Tuning a minibinder against a Proteus vulgaris HNH domain protein

The starting design is a helical minibinder of 64 residues, modelled against an HNH domain-containing protein from Proteus vulgaris. Nothing here is measured at the bench: the structures and all effects on binding are computed.

Target sequence: MFNTKRDNVIPQGCRDKTNYKSPEIIEALNKMFHGKCYICETKNLQSPRVEHRVPHRGDDNIKYDWNNLFLSCERCNSIKSDDFESTIDCCSDDFIISDNIFIKLEYCPHWKIIASEKQQNPSEELLETIRLINMCCNQDNTPTRKLSKQTLENDINENYSLFMYHKMKIIRGNDHPDEINRSKKFIINMRNPSYPFSAVWDGMIQCDNILSNKLDEINENSDN

Starting binder: MFKNLTKEEKKEYKKALKAIIDDDKQIEFLLTLDKEVVDVAIELFKDARKKGKTPEEVQKLLNS

Here is the predicted structure of the unmutated complex.
């Protein structure tokens, strides 16, 4: 889960309460969420879903509310279902995900996305959001969910190999300054909202003092 | 694209890592990574050992 901005242009299907799944709505959500699931941040979605952050339960005012429509993968949409009433709106300017939630990888014995609170007294919405992320990323209680979890793990592993490669090049630090700077720029770009699992890489950097310190170093020869 | 280690490469890389560090769990973890990643890890660890770091100090370089 990552912060993004809501497009203020309300699609016609939402305005007239006739459609929340139109190609125009899906395209607008895809632009807003950088082609990523808003929960797990999987990119290049095979079957993108329009996800209701607040379950509509047959209420047309909630069902067609543009501010209640989010881009989701099929896995996260199925796992969330209508079971989460009060989750954080990651499109709100009033809430910064990275200030309130740690999202990182933990190895046991496979890589798991783990979300945890940063606050001492988290709100009920924050706790419900943390539970949502952990459930969507880690649940495997059906054969279909076991398979979709393996796909998520494979996508994470590809990006984890890139993260570790560039991290080790930065920590070693004995290559040409231009090569070190390219690795630094790569790691910084992994935190970009357009990058798959960007909140995970941000969390991995925050938990790594050696890497964080190396990223803060200035290298005059590496300005490009 | 990065490439997984072959069974033969895992044997050689395990031998190389055991000469540098003592943590068998970390060695087994590193052998699950792609060849290009483990190559950089070995060079990083060799450089640190040449600078006088202990096996324990080297093992902490990949803090997560």
């Amino acid at each position: 889960m990552f912060n993004t901005k809501r497009d203020n242009v309300i699609p016609q299907g939402c305005r007239d309460k006739t459609n929340y799944k139109s190609p125009e709505i899906i395209e607008a959500l895809n632009k807003m969420f950088h082609g990523k699931c808003y929960i797990c941040e999987t990119k290049n979605l095979q079957s993108p879903r329009v996800e209701h952050r607040v379950p509509h339960r047959g209420d047309d005012n909630i069902k067609y509310d543009w501010n209640n429509l989010f881009l989701s993968c099929e896995r996260c949409n199925s796992i969330k279902s209508d079971d989460f009433e009060s989750t954080i709106d990651c499109c709100s300017d009033d809430f910064i995900i990275s200030d309130n939630i740690f999202i990182k990888l933990e190895y046991c014995p496979h890589w798991k996305i783990i979300a945890s609170e940063k606050q001492q007294n988290p709100s009920e919405e924050l706790l419900e959001t943390i539970r949502l992320i952990n459930m969507c990323c880690n649940q495997d209680n059906t054969p279909t969910r076991k398979l979709s979890k393996q796909t998520l793990e494979n996508d994470i592993n590809e990006n984890y190999s890139l993260f570790m490669y560039h991290k080790m090049k930065i920590i070693r630090g004995n290559d040409h300054p231009d090569e070190i700077n390219r690795s630094k720029k790569f790691i910084i770009n992994m935190r970009n909202p357009s990058y798959p699992f960007s909140a995970v890489w941000d969390g991995m950097i925050q938990c790594d003092n050696i890497l964080s310190n190396k990223l803060d170093e200035i290298n005059e020869n590496s300005d490009n | 694209m990065f490439k997984n280690l072959t069974k033969e490469e895992k044997k050689e890389y395990k031998k190389a890592l055991k000469a540098i560090i003592d943590d068998d769990k970390q060695i087994e973890f590193l052998l699950t990574l792609d060849k290009e990643v483990v190559d950089v890890a070995i060079e990083l660890f060799k450089d640190a050992r040449k600078k006088g770091k202990t096996p324990e100090e080297v093992q902490k370089l990949l803090n997560s």

The binder's third helix lies along a target helix, with V37, V40, A41 and L44 gathered around the target's M168. At one end, the binder's F29 meets an aromatic patch of Y107, W111 and Y160. At the other, its E43 and D47 form salt bridges with the target's R172.

Throughout, residues numbered up to 64 are the binder's, and higher numbers are the target's. Each variant is built on and compared with the best design so far, called the parent.

Does L62→E with N63→L help or harm binding?

Result: It is predicted to harm it badly. E62 keeps the contact with M168, adds M164 and makes a backbone hydrogen bond to K167, which L63 just grazes. But V37 loses M168. A charge beside these greasy methionines may be costly, though the changes are not tested apart.

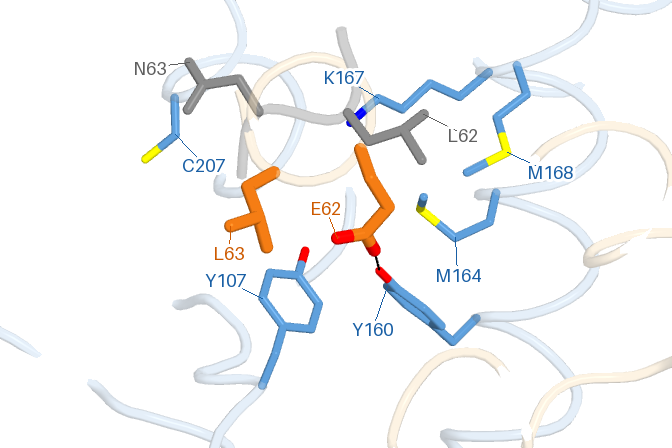
L62→E and N63→L near the target's M164, K167 and M168, with old side chains in gray, new ones in orange and target residues in blue. Throughout, dashed lines are the polar contacts of just the one model drawn; the discussion ignores those that don't recur across predictions.

Is the variant with F29→W and E43→Y expected to keep, gain or lose binding?

Result: It is likely to lose a great deal, and it cannot be placed reliably on the target. Tryptophan may crowd the aromatic patch where F29 sits, and tyrosine cannot replace E43's salt bridge to R172.

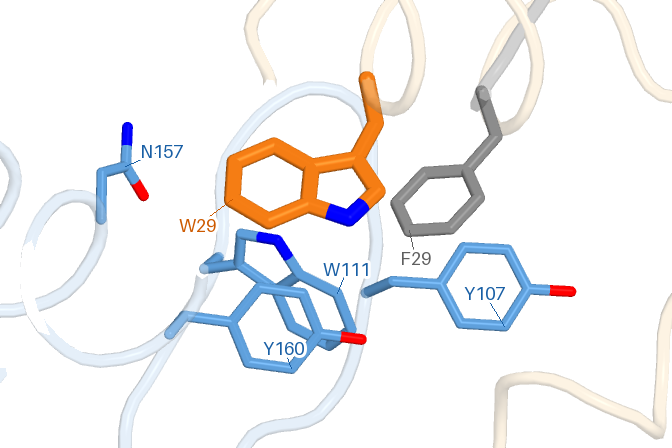
F29→W beside the target's Y107, W111 and Y160.

How does V40→L with K46→M stack up against the parent?

Result: Behind it in predicted binding. L40 still touches Y165 and M168 but trades K169 for R172, while position 46 stays clear of the target. T32 gains a backbone hydrogen bond to N157, but E36 loses Y165 and D47 loses its salt bridge. The longer leucine may be nudging its neighbours aside.

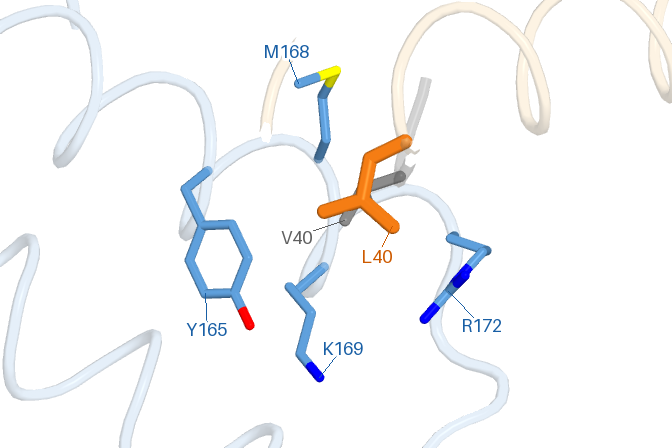
V40→L among the target's Y165, M168, K169 and R172.

Is A41→M with L44→F a gain or a loss?

Result: Seemingly a heavy loss, with no dependable binding mode predicted. In the parent, both residues rest against M168, and L44 also reaches I171 and R172. Enlarging both probably overfills that space.

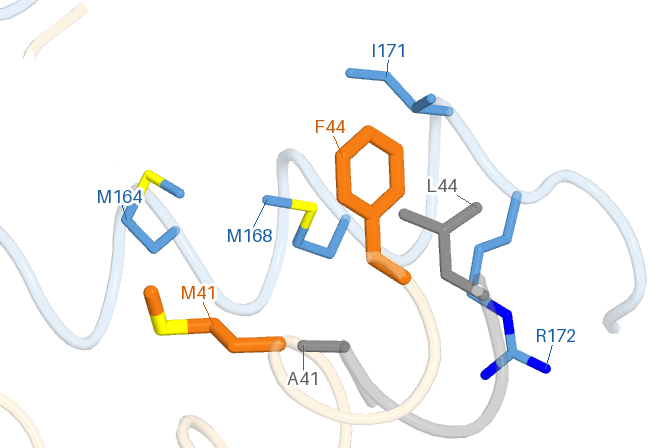
A41→M and L44→F near the target's M164, M168, I171 and R172.

Would F29→Q with L33→M leave the binder holding on any differently?

Result: Yes, more strongly in the prediction, and this variant becomes the parent. Q29 keeps Y107 and W111 but lets go of Y160, while M33 keeps Y160 and extends to M164. Nearby, T32 now touches Y107 and hydrogen bonds to W111. A slimmer residue at 29 and a flexible one at 33 may let this end settle closer, though the credit belongs to the pair.

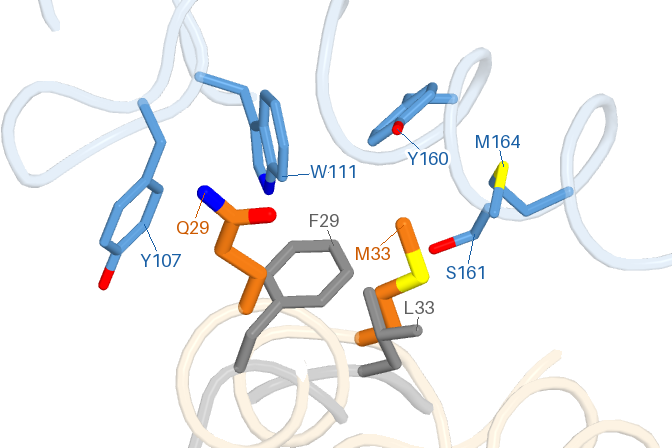
F29→Q and L33→M with the target's Y107, W111, Y160 and M164.

Do E28→V and L44→M help or harm?

Result: They are predicted to harm binding. V28 only brushes Y107, where E28 made real contact, and M44 keeps M168 and R172 but loses I171. New contacts from L61 to I210 and from S64 to D208 apparently do not compensate.

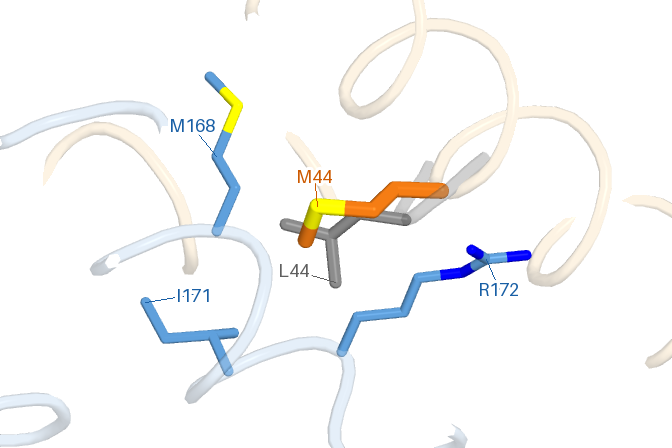
L44→M beside the target's M168, I171 and R172.

Should L30→D with L44→M keep, gain or lose binding?

Result: Expect a large loss, with no trustworthy placement. L30 has no lasting contact with the target, so aspartate may instead unsettle the binder's own second helix. Both variants carrying M44 fall behind, but neither isolates it.

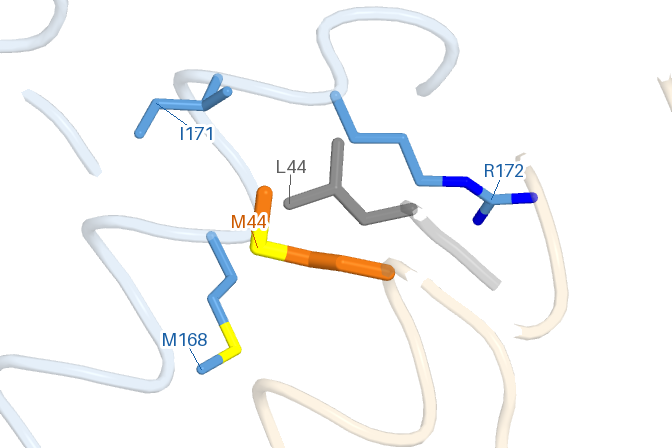
L44→M, overlaid on the parent's pose, with the target's M168, I171 and R172.

Where does V37→I with E43→I stand against the parent?

Result: Far behind in the prediction, with its position on the target uncertain. V37 is enclosed by S161, M164, Y165 and M168, which may leave no room for an extra carbon. Isoleucine at 43 also removes a charge that pairs with R172.

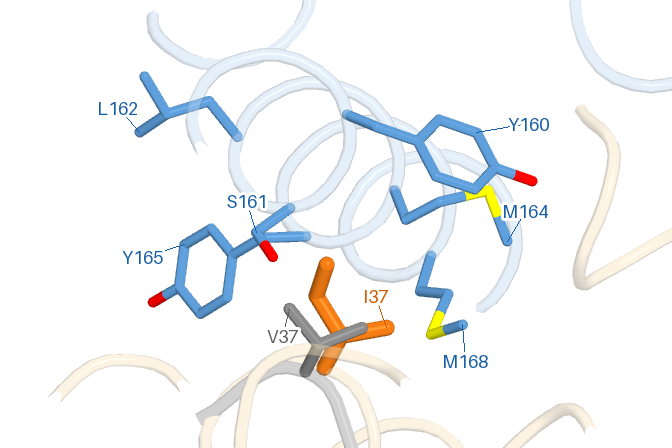
V37→I, overlaid on the parent's pose, among the target's S161, M164, Y165 and M168.

Does E36→L come out as a gain or a loss?

Result: A predicted loss. Leucine touches Y165 just as glutamate does, but F2 loses that ring and D34 loses its hydrogen bond to S161, even as S64 gains a hold on D208 and I210. A greasier side chain here seems to disturb its neighbours without adding a partner of its own.

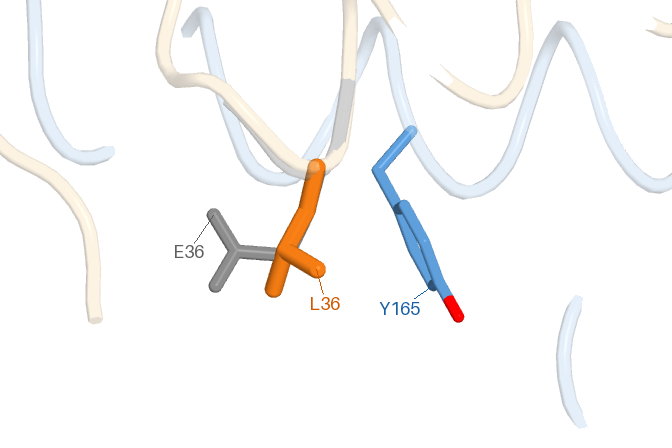
E36→L against the target's Y165.

Would M33→A with S64→R change how the binder holds?

Result: Yes, it is expected to hold far more weakly. A33 gives up Y160 and M164 and merely skims S161, while R64 moves from D208 to C207 and forms no salt bridge. Stripping away methionine's hydrophobic contact is a plausible cost.

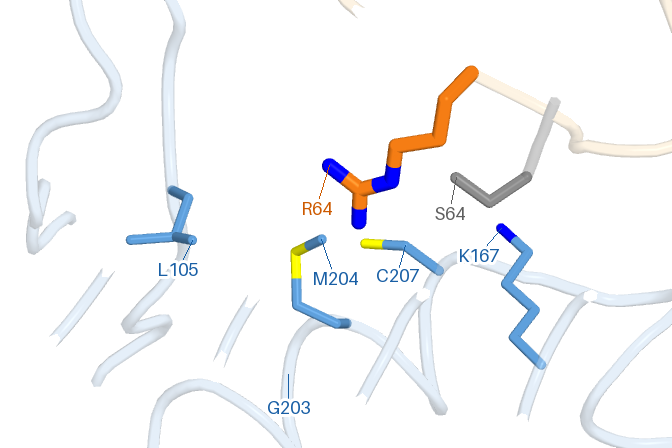
S64→R near the target's K167, M204 and C207, with the parent overlaid on the new pose.

Is binding helped or harmed by E28→T with D34→A?

Result: Harmed severely in the prediction, which finds no convincing fit. Alanine cannot make D34's side-chain hydrogen bond to S161, and threonine may be too short to reach Y107 as E28 does.

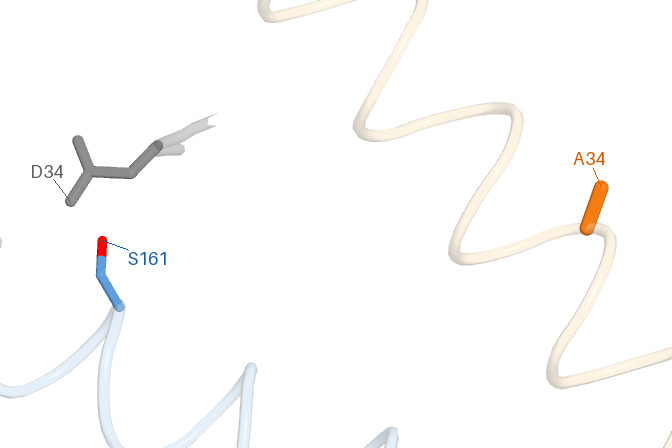
D34→A, overlaid on the parent's pose, beside the target's S161.

Is M33→Y with L62→R likely to keep, gain or lose binding?

Result: Likely to lose much of it, and the modelled placement is unreliable. A rigid ring may not fit where M33 lies against Y160 and M164. Arginine also replaces L62's hydrophobic contact with M168 by a positive charge close to K167.

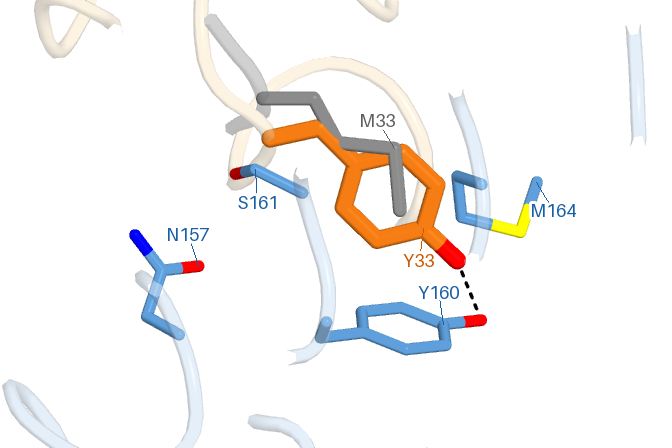
M33→Y near the target's N157, Y160, S161 and M164.

How does S64→N compare with the parent?

Result: Ahead in predicted binding, so it is carried forward. Serine simply rests against D208. Asparagine hydrogen bonds to it and to the backbone of N209 and I210, and also leans on I210. Its amide appears to have the reach and polarity to fasten the binder's tail.

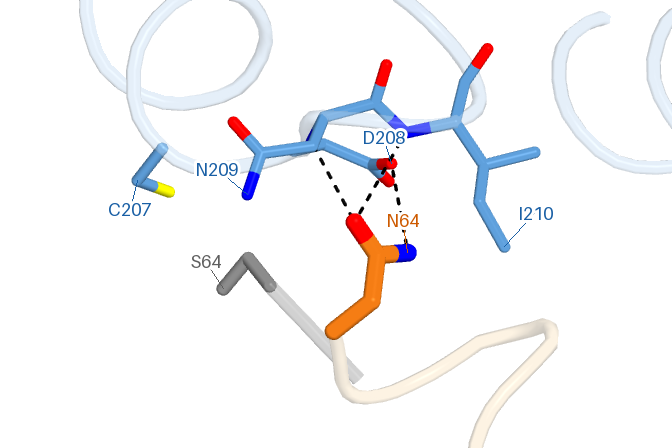
S64→N with the target's D208, N209 and I210.

Do F2→Y and L44→K add up to a gain or a loss?

Result: Seemingly a large loss, with no credible complex predicted. Lysine brings a charge to L44's hydrophobic seat on M168 and I171, beside the like-charged R172. The effect of a hydroxyl on F2, which touches S161, L162 and Y165, cannot be separated from that.

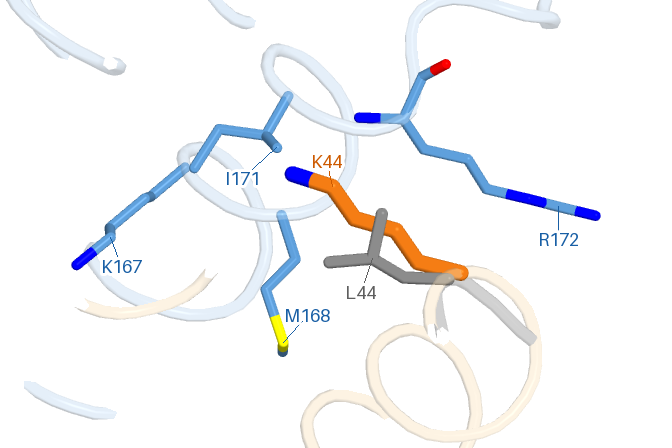
L44→K, overlaid on the parent's pose, near the target's K167, M168, I171 and R172.

Would E36→K with L61→F make any difference to binding?

Result: Yes, it is predicted to be much weaker. K36 still touches Y165, and F61 makes fuller contact with I171 and I210 than leucine does. However, L62 loses its backbone hydrogen bond to K167 and N64 loses its nonpolar contact with I210, suggesting that the ring displaces the tail. D34 swaps its side-chain bond to S161 for a backbone one, and T32 gains one to N157.

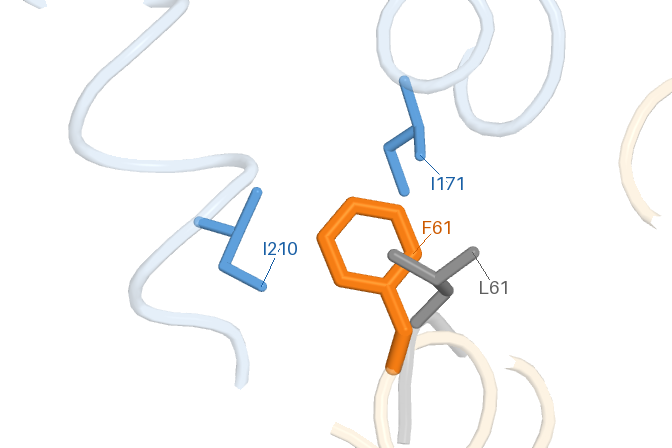
L61→F beside the target's I171 and I210.

Does E43→A with N64→V help or harm?

Result: It harms predicted binding. A43 loses the salt bridge and scarcely reaches R172. V64 gives up the hydrogen bonds to D208, N209 and I210, and only grazes K167. Both changes remove polar anchors, so either could be responsible.

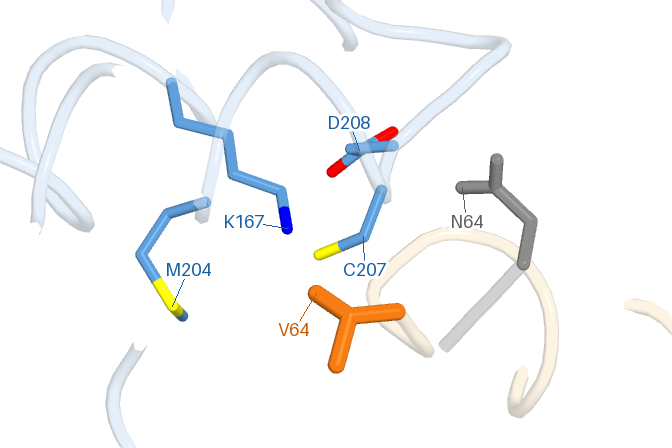
N64→V near the target's K167, C207 and D208, with the parent overlaid on the new pose.

Should we expect V37→T with E43→D to keep, gain or lose binding?

Result: It is likely to gain, and both changes are kept. Threonine is about valine's size and touches M164, Y165 and M168, while also hydrogen bonding to S161's side chain and backbone. D43 preserves the salt bridge to R172, although D47's is lost. F2 shifts from L162 and Y165 to E158, and T32 adds contacts with W111 and N157. The new bonds to S161 are an appealing explanation, but threonine is not tested alone.

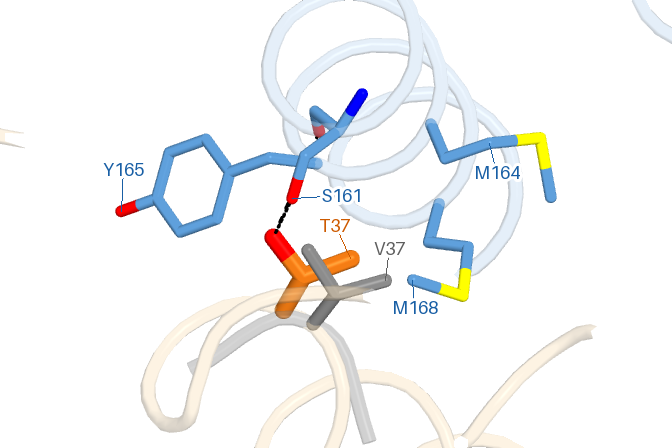
V37→T among the target's S161, M164, Y165 and M168.

The best design overall carries F29→Q, L33→M, V37→T, E43→D and S64→N. Its predicted binding is far better than the start's, and its interface is modelled with confidence.

Final binder: MFKNLTKEEKKEYKKALKAIIDDDKQIEQLLTMDKETVDVAIDLFKDARKKGKTPEEVQKLLNN

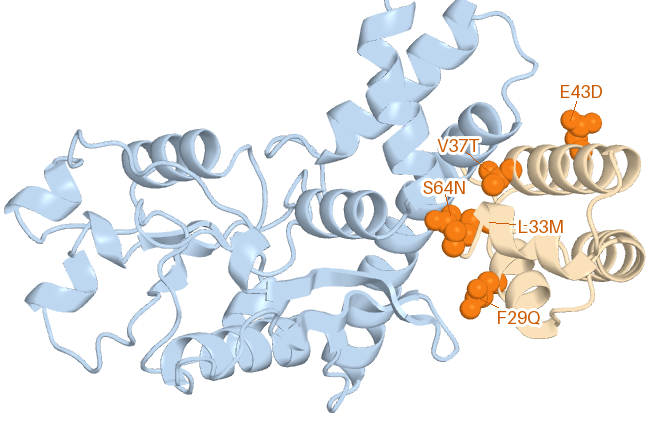
The final complex, with the target in pale blue, the binder in pale orange and the side chains that differ from the start as orange spheres.

For this target, the predictions favor a close-fitting hydrophobic center around its M164, Y165, M168 and I171, supplied by the binder's flexible M33, compact V40 and A41, and leucines at 44 and 62. Around that center they favor well-placed polar groups: Q29 and T32 at the target's Y107 and W111, D34 and T37 at S161, an acid at 43 for R172, and N64 at D208 through I210. The binder's glutamates at 28 and 36 are worth keeping against Y107 and Y165.

The things to avoid appear to be extra bulk at 37, 40, 41, 44 or 61, charge at 44 or 62, a tiny or aromatic residue at 33, and loss of the polar anchors at 34, 43 and 64. Most of these lessons come from paired changes, so they are firmer for the combinations than for any single residue.